# Tuning a minibinder against YabP, swap by swap

The surface this binder covers on YabP, a sporulation protein from Bacillota, spans several strands and a short helix near the end of the chain. It mixes hydrophobic side chains, charged groups and exposed backbone.

Target sequence: MAPDRPDESLRRRHEVHLIHRQHLQVTGVAQVESFDEKQIAVRTEMGGLLIAGHGLHISELNVETGILQVTGEVDQLHYLGEGSGQKGRSVLRRLFR

Starting binder, 83 residues: SNFYLKYNFGEEMLKEVVEDLKNEDEEELESLDFNKLSKSSLEFLEALIIQGEEYAIKKGVYSDKIRRSSKIYKEQIEKALNN

Predicted starting complex, target first:
């Protein structure tokens, strides 16, 4: 077992853990494409994932380990297909919608 | 605080943050209501600003515009966090 290779393998494994529809952990995350309190669009190792809900907040994001944690009320998890993501014009201003 | 461990944004996102800071309308920014944001959103935004600035400095593209826009964000975020 080589340390560098296990890290790459673990980072690529995509899992979704949802507790009480209020705490969501997603692994295998390559990028957050867009976000606001109603939707978070994520590029994962297994394709685009749209997280829909209310009062959504990103509580942790590390693209090197591929971990995303979201809090709020999660209504829907929807896989959009490969490379599917949507960007707002301003990453910083999307929090003020 | 442990912002860097909690939020490790990828290079692609930090490039976007830097571009946003370069193009920010400072007067419009000062008019935004940061008190509407939750504590979690304020902390997330603060991490974006701090790491975006660090990225801009590291890449040699830090400018007076980026410094000014970042300062406005940081001051408004701190004010909202203490409110």
């Amino acid at each position: 077992m080589a340390p560098d290779r296990p890290d790459e393998s673990l980072r690529r494994r995509h899992e979704v853990h949802l507790i009480h529809r209020q705490h969501l952990q997603v692994t295998g995350v390559a990028q957050v494409e867009s976000f606001d309190e109603k939707q978070i669009a994520v590029r994962t190792e297994m394709g685009g994932l749209l997280i829909a809900g209310h009062g959504l907040h990103i509580s942790e994001l590390n693209v090197e380990t591929g971990i995303l944690q979201v809090t709020g009320e999660v209504d829907q998890l929807h896989y959009l297909g490969e490379g599917s993501g949507q960007k707002g014009r301003s990453v910083l201003r999307r929090l003020f919608r | 605080s442990n912002f860097y461990l909690k939020y490790n944004f990828g290079e692609e996102m930090l490039k976007e943050v830097v571009e946003d800071l370069k193009n920010e309308d400072e007067e419009e920014l000062e008019s935004l209501d940061f008190n509407k944001l939750s504590k979690s959103s304020l902390e997330f935004l603060e991490a974006l600003i701090i790491q975006g600035e660090e990225y801009a400095i590291k890449k040699g593209v830090y400018s007076d515009k980026i410094r000014r826009s970042s300062k406005i964000y940081k001051e408004q975020i701190e004010k909202a966090l203490n409110n």

All structures and binding outcomes here come from computational prediction, not measurement. Each round applies swaps to the best binder so far, called the template. In each question, the swapped residues are the binder's and their partners are the target's.

## Round 1: E24D and L37V

Q: In the binder's loops, Glu24 forms a salt bridge with Arg93, and Leu37 touches Leu95 and Phe96. What does shortening both do?

A: Predicted binding is essentially unchanged, so the template stays. Asp24 keeps the bridge and Val37 still reaches target Phe96, which may be enough.

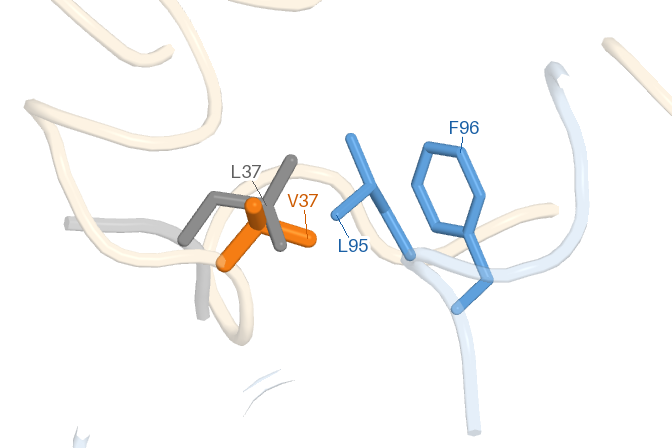
L37V beside target Leu95 and Phe96, with the old side chain gray, the new one orange and target residues blue. The close-ups each come from a single predicted structure, whose polar contacts are dashed; the discussion ignores those that don't recur across predictions.

## Round 2: N8H and F34A

Q: Loop residue Asn8 pairs its backbone with Leu61 and Val63 and hydrogen-bonds to Glu64, while Phe34 touches Phe96. How do histidine and alanine fare?

A: The pair is predicted to be neutral and is dropped. His8 preserves those bonds. Binder Tyr73 and Ile77 join Ala34 against target Phe96, perhaps compensating for the missing ring.

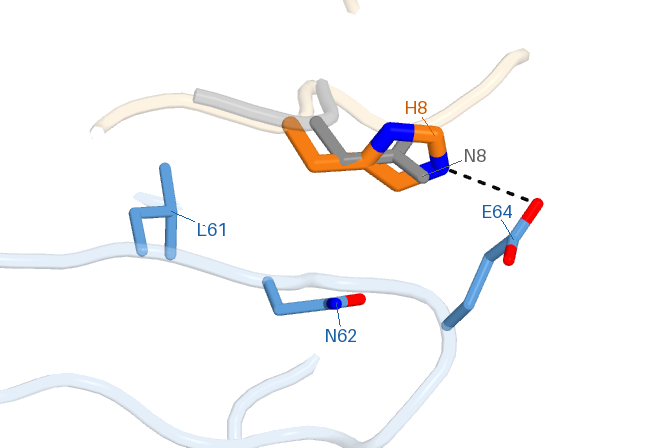
N8H with target Leu61, Asn62 and Glu64.

## Round 3: N8V and S41R

Q: Asn8 lies against Asn62 and Glu64, and Ser41 in helix 3 hydrogen-bonds to His57. What about valine and arginine?

A: They are predicted to improve binding greatly, and both enter the template. Val8 keeps the backbone pairing. Arg41 lies along target Phe35, Asp36 and Glu37, salt-bridges Glu37 and bonds to the backbone of Leu95 and Arg97. A long cation probably suits this acidic patch, though neither swap is tested alone.

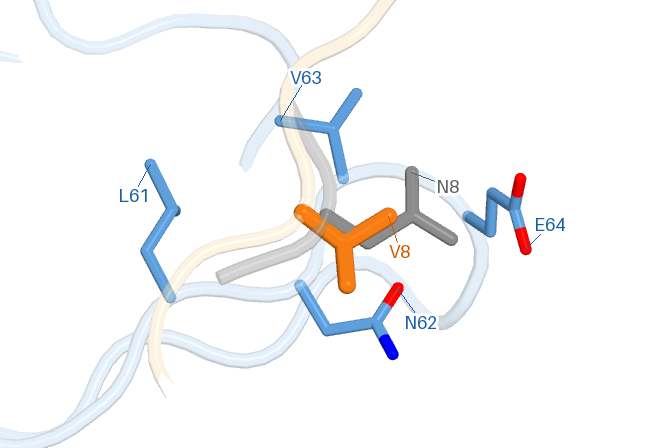
N8V with target Leu61, Asn62, Val63 and Glu64.

## Round 4: F9L, F34A and I49V

Q: Loop residues Phe9 and Phe34 touch Leu61 and Phe96 respectively, and Ile49 in helix 3 meets Leu92. What if all three shrink?

A: This is predicted to impair binding. Ala34 keeps its contact, but Leu9 and Val49 only graze the target, suggesting lost hydrophobic packing.

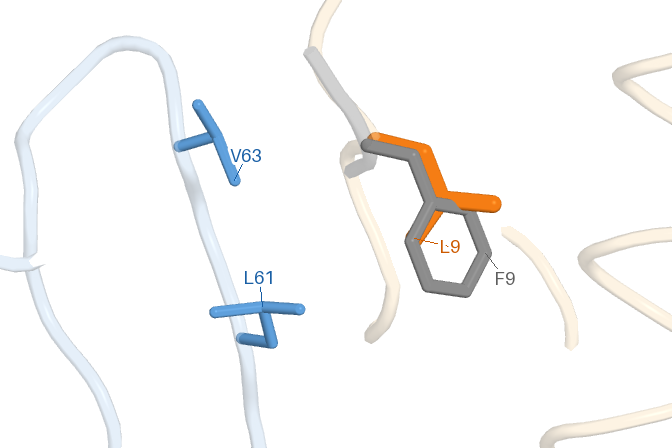
F9L with target Leu61 and Val63.

## Round 5: Y7W and E16K

Q: Loop residue Tyr7 touches Ile58 and bonds to its backbone. Glu16 in helix 1 engages Gln31, Val91 and Arg94. What follows from a bigger ring and a reversed charge?

A: Binding is predicted to be sharply impaired. Trp7 touches target Ile58 and Leu61 without the hydrogen bond, and Lys16 retains only Val91. Lost polar contacts and repulsion from target Arg94 could both contribute.

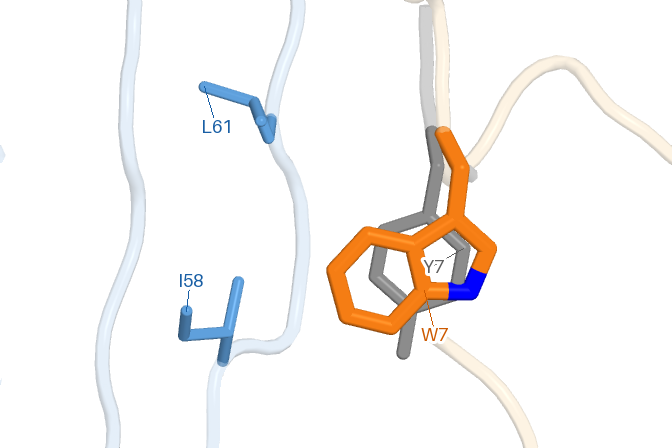
Y7W with target Ile58 and Leu61.

## Round 6: E12K and F44L

Q: Glu12 in helix 1 salt-bridges Arg43, while Phe44 in helix 3 nestles among Val32, Phe35, Ile58, Leu61 and Leu95. How do lysine and leucine compare?

A: They are predicted to impair binding severely. No reliable bound arrangement emerges, so charge repulsion and an underfilled pocket are only plausible guesses.

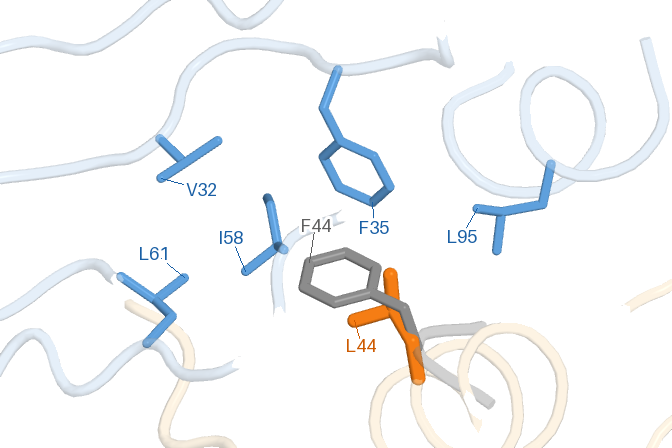
F44L with target Val32, Phe35, Ile58, Leu61 and Leu95.

## Round 7: K6L and E12W

Q: Loop residue Lys6 touches Ser59 and pairs backbones with Leu61, and Glu12 bridges to Arg43. What if both turn hydrophobic?

A: The prediction is impaired binding. Leu6 keeps only the backbone bond, and Trp12 rests on target Gln31, probably a poor trade for the salt bridge.

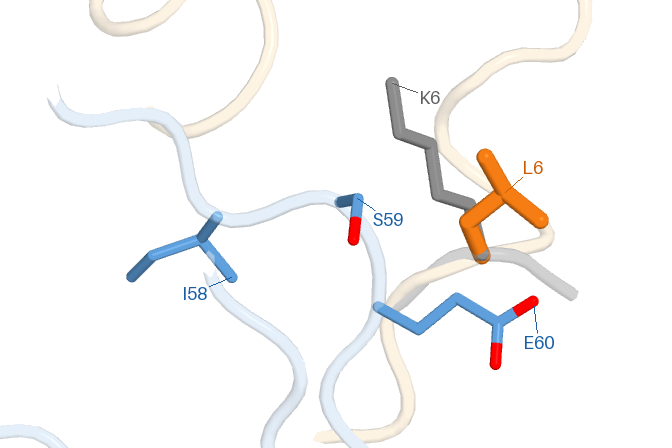
K6L with target Ile58, Ser59 and Glu60.

## Round 8: K36W and F44L

Q: Loop residue Lys36 skims Phe96 and Arg97, and Phe44 fills its hydrophobic pocket. What do tryptophan and leucine bring?

A: Together they are predicted to impair binding greatly. Trp36 settles against target Arg97, but Leu44 holds only Phe35, making the emptier pocket the likelier cause.

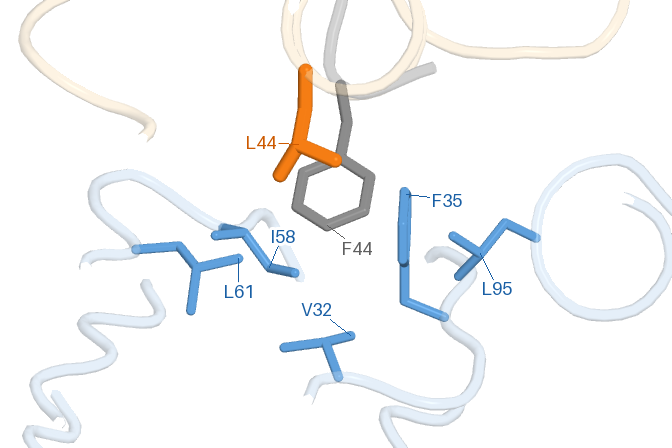
F44L amid target Val32, Phe35, Ile58, Leu61 and Leu95.

## Round 9: Y7F and Y73M

Q: Tyr7 bonds to the Ile58 backbone, and Tyr73 in helix 4 touches Leu92. What happens without these tyrosines?

A: Predicted binding holds level, and the template stays. Phe7 still touches target Ile58, and Met73 still touches Leu92. The lost hydrogen bond seems dispensable, so it is unlikely to explain round 5 alone.

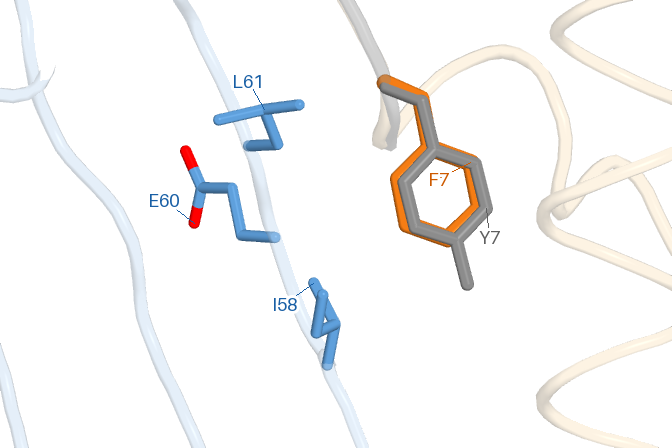
Y7F with target Ile58, Glu60 and Leu61.

## Round 10: L37I, R41D and L48M

Q: Leu37 touches Phe96, Arg41 bridges to Glu37, and Leu48 in helix 3 brushes Leu92 and Leu95. How does swapping this trio play out?

A: It is predicted to impair binding heavily. Ile37 and Met48 gain hydrophobic contacts, but Asp41 bonds to target His57 and gives up the bridge. An acid beside target Asp36 and Glu37 is probably unfavorable.

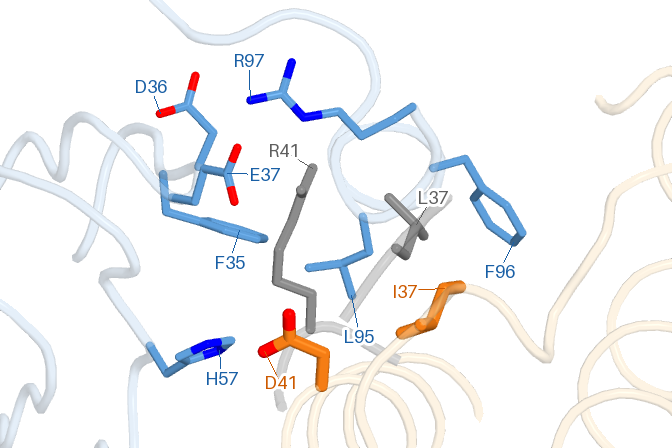
R41D and L37I with target Phe35, Asp36, Glu37, His57, Leu95, Phe96 and Arg97.

## Round 11: V8S, E12S and R41Q

Q: Val8 touches Asn62 and Glu64, while Glu12 and Arg41 bridge to Arg43 and Glu37. What do neutral, polar replacements do?

A: A large impairment of binding is predicted. Ser8 keeps the backbone pairing, Ser12 hardly reaches the target, and Gln41 bonds to target Phe35's backbone. Losing the salt bridges is the likely cost.

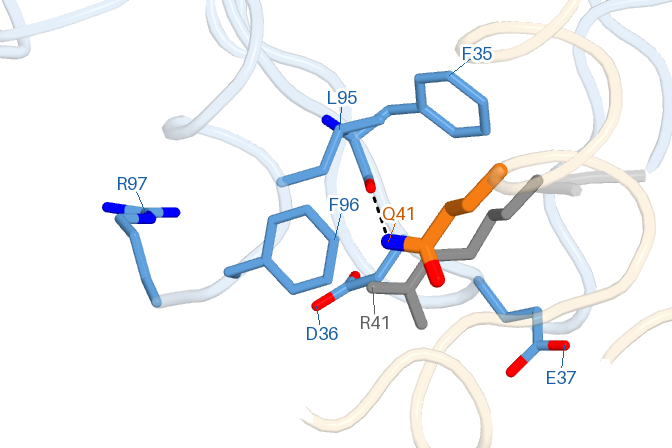
R41Q with target Phe35, Asp36, Glu37, Leu95, Phe96 and Arg97.

## Round 12: M13Q and E24M

Q: Met13 in helix 1 touches Gln31 and Val91, and Glu24 bridges to Arg93. How do glutamine and methionine do?

A: The pair is predicted to improve binding and joins the template. Gln13 keeps the packing and adds a hydrogen bond to target Val32's backbone. That may outweigh the lost bridge at Met24, which makes little contact.

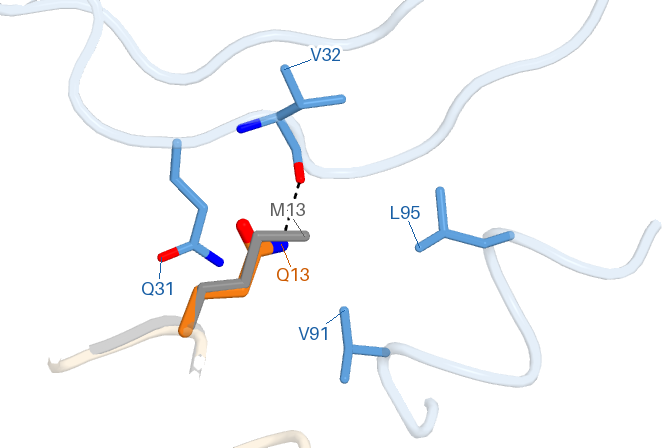
M13Q with target Gln31, Val32, Val91 and Leu95.

## Round 13: E12L and F44M

Q: Glu12 pairs with Arg43, and Phe44 occupies the pocket around Phe35. What about leucine and a flexible methionine?

A: These swaps are predicted to impair binding strongly. Leu12 cannot form the bridge, and Met44 reaches only target Phe35 and Ile58. Either loss could be responsible.

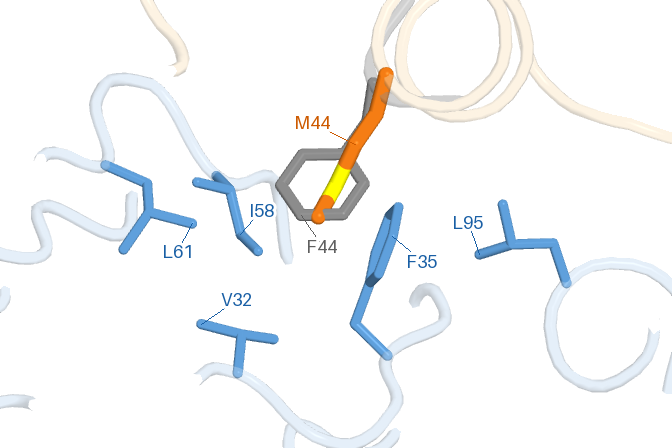
F44M with target Val32, Phe35, Ile58, Leu61 and Leu95.

## Round 14: Q13M and R41E

Q: Gln13 bonds to the Val32 backbone, and Arg41 pairs with Glu37. What if the first reverts and the second flips charge?

A: Predicted binding is severely impaired. The complex cannot be modelled with confidence, though repulsion between Glu41 and the target's acidic patch would fit round 10.

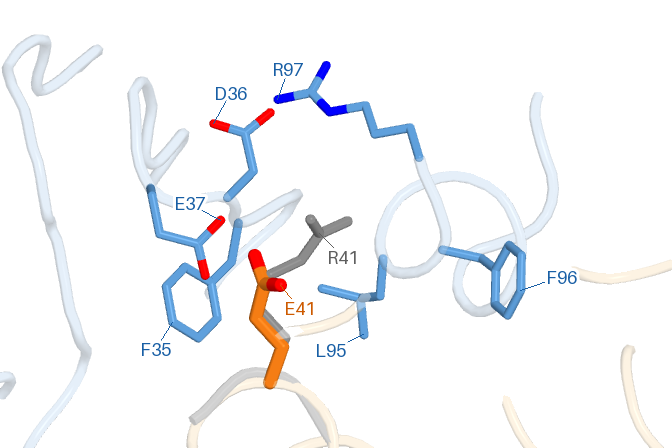
R41E, laid onto the earlier design's pose, with target Phe35, Asp36, Glu37, Leu95, Phe96 and Arg97.

## Round 15: E12N and F44W

Q: Glu12 bridges to Arg43, and Phe44 contacts Val32, Phe35, Ile58, Leu61 and Leu95. How do an amide and a larger ring fare?

A: They are predicted to impair binding greatly. Trp44 keeps the same partners, while Asn12 loses the bridge. That loss may matter, as might crowding that the contacts do not reveal.

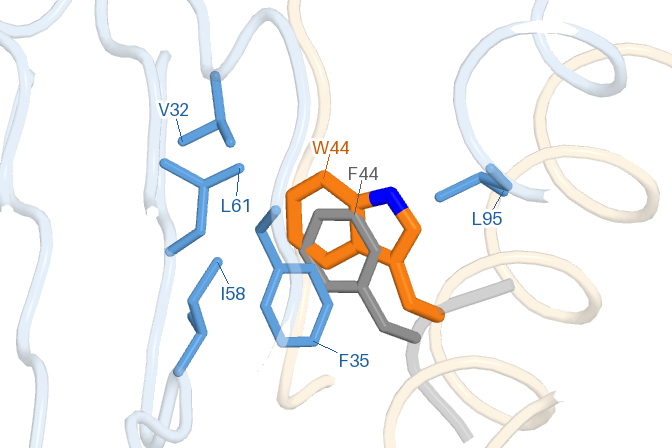
F44W with target Val32, Phe35, Ile58, Leu61 and Leu95.

## Round 16: L21I and E54D

Q: Leu21 in helix 1 rests on Leu92, and Glu54 in helix 3 has no consistent partner. What do two conservative swaps do?

A: Binding is predicted to improve, so both carry forward. Ile21 only grazes target Leu92, and Asp54 remains unengaged. Binder Met24 gains contact with target Arg93, and binder Arg41 and Leu45 with Leu95, but other contacts vanish, leaving the cause unclear.

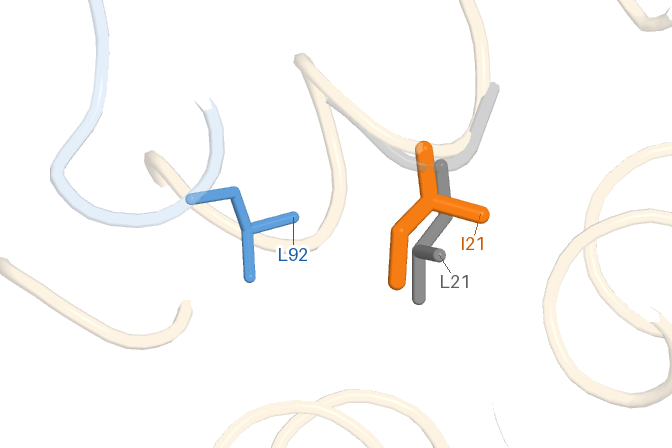
L21I with target Leu92.

## Round 17: K6F, F44M and L45I

Q: Lys6 touches Ser59, Phe44 sits in its pocket, and neighboring Leu45 meets Leu95 and Phe96. What comes of replacing all three?

A: The set is predicted to impair binding sharply. Ile45 keeps its partners, but Phe6 loses target Ser59, and Met44 loses Val32 and Leu95. Poor pocket filling again seems likely.

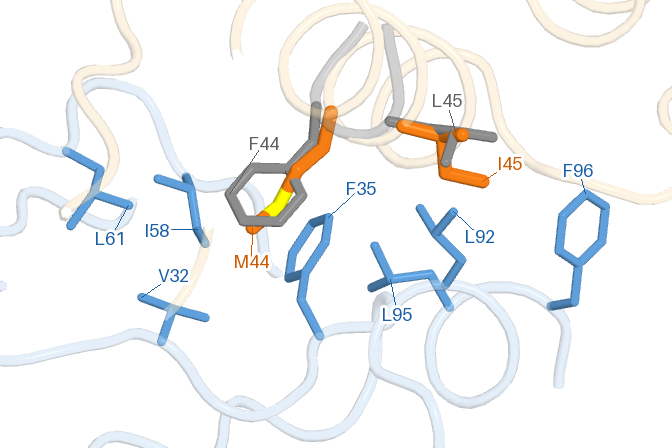
F44M and L45I with target Val32, Phe35, Ile58, Leu61, Leu92, Leu95 and Phe96.

## Round 18: G10S, G52A and E75K

Q: Loop residue Gly10 brushes Val63, while Gly52 in helix 3 and Glu75 in helix 4 lack stable target contacts. What do these swaps change?

A: They are predicted to improve binding, and all are kept. Ser10 hydrogen-bonds to target Gln31, while Ala52 and Lys75 stay unengaged. The new bond may help, and alanine may steady its helix, but their effects cannot be separated.

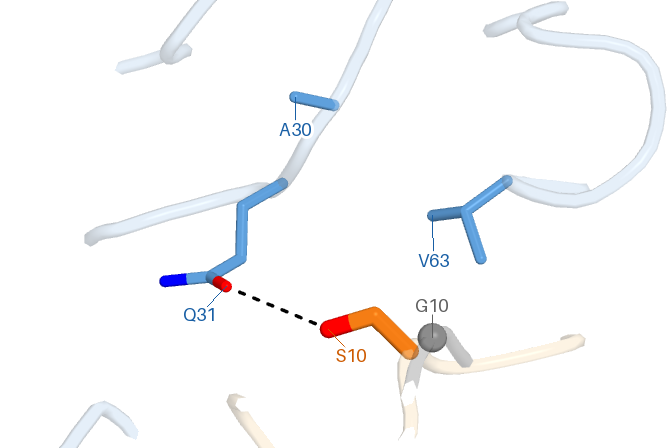
G10S with target Ala30, Gln31 and Val63.

## The final design

The best design combines N8V, G10S, M13Q, L21I, E24M, S41R, G52A, E54D and E75K. Its interface is confidently modelled, and it is predicted to bind far better than the start.

Final sequence: SNFYLKYVFSEEQLKEVVEDIKNMDEEELESLDFNKLSKSRLEFLEALIIQAEDYAIKKGVYSDKIRRSSKIYKKQIEKALNN

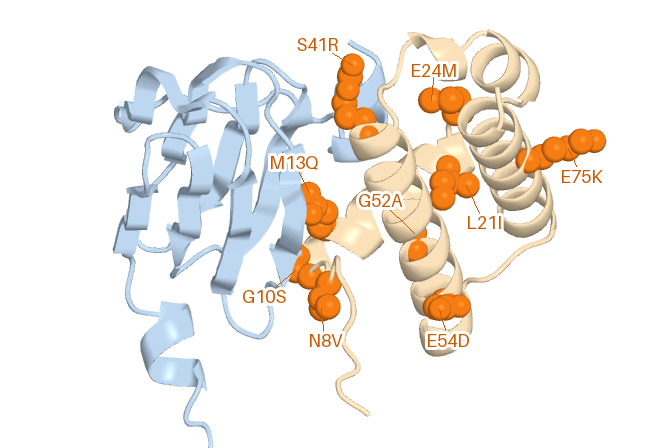
The final complex, with the target pale blue, the binder pale orange and side chains that differ from the start as orange spheres.

## What YabP wants from a binder

The predictions favor two anchors on binder helix 3: phenylalanine at 44, among target Val32, Phe35, Ile58 and Leu95, and a long, positive arginine at 41, reaching target Glu37. They also favor an acid at 12, opposite target Arg43. Every variant replacing one of these fares worse, although always alongside other swaps.

Around them, the favored binder pairs its backbone at 6 and 8 with target Leu61 and Val63, and offers hydrogen bonds from Ser10 and Gln13. Hydrophobic side chains at 17, 37, 45, 48 and 49 cover the target helix around Leu92 and Phe96.

The predictions argue against acidic or neutral replacements at 41, nonaromatic or bulkier ones at 44, and removing the negative charge at 12. More tentatively, they discourage tryptophan at 7 with lysine at 16, and shrinking 9 and 49 together.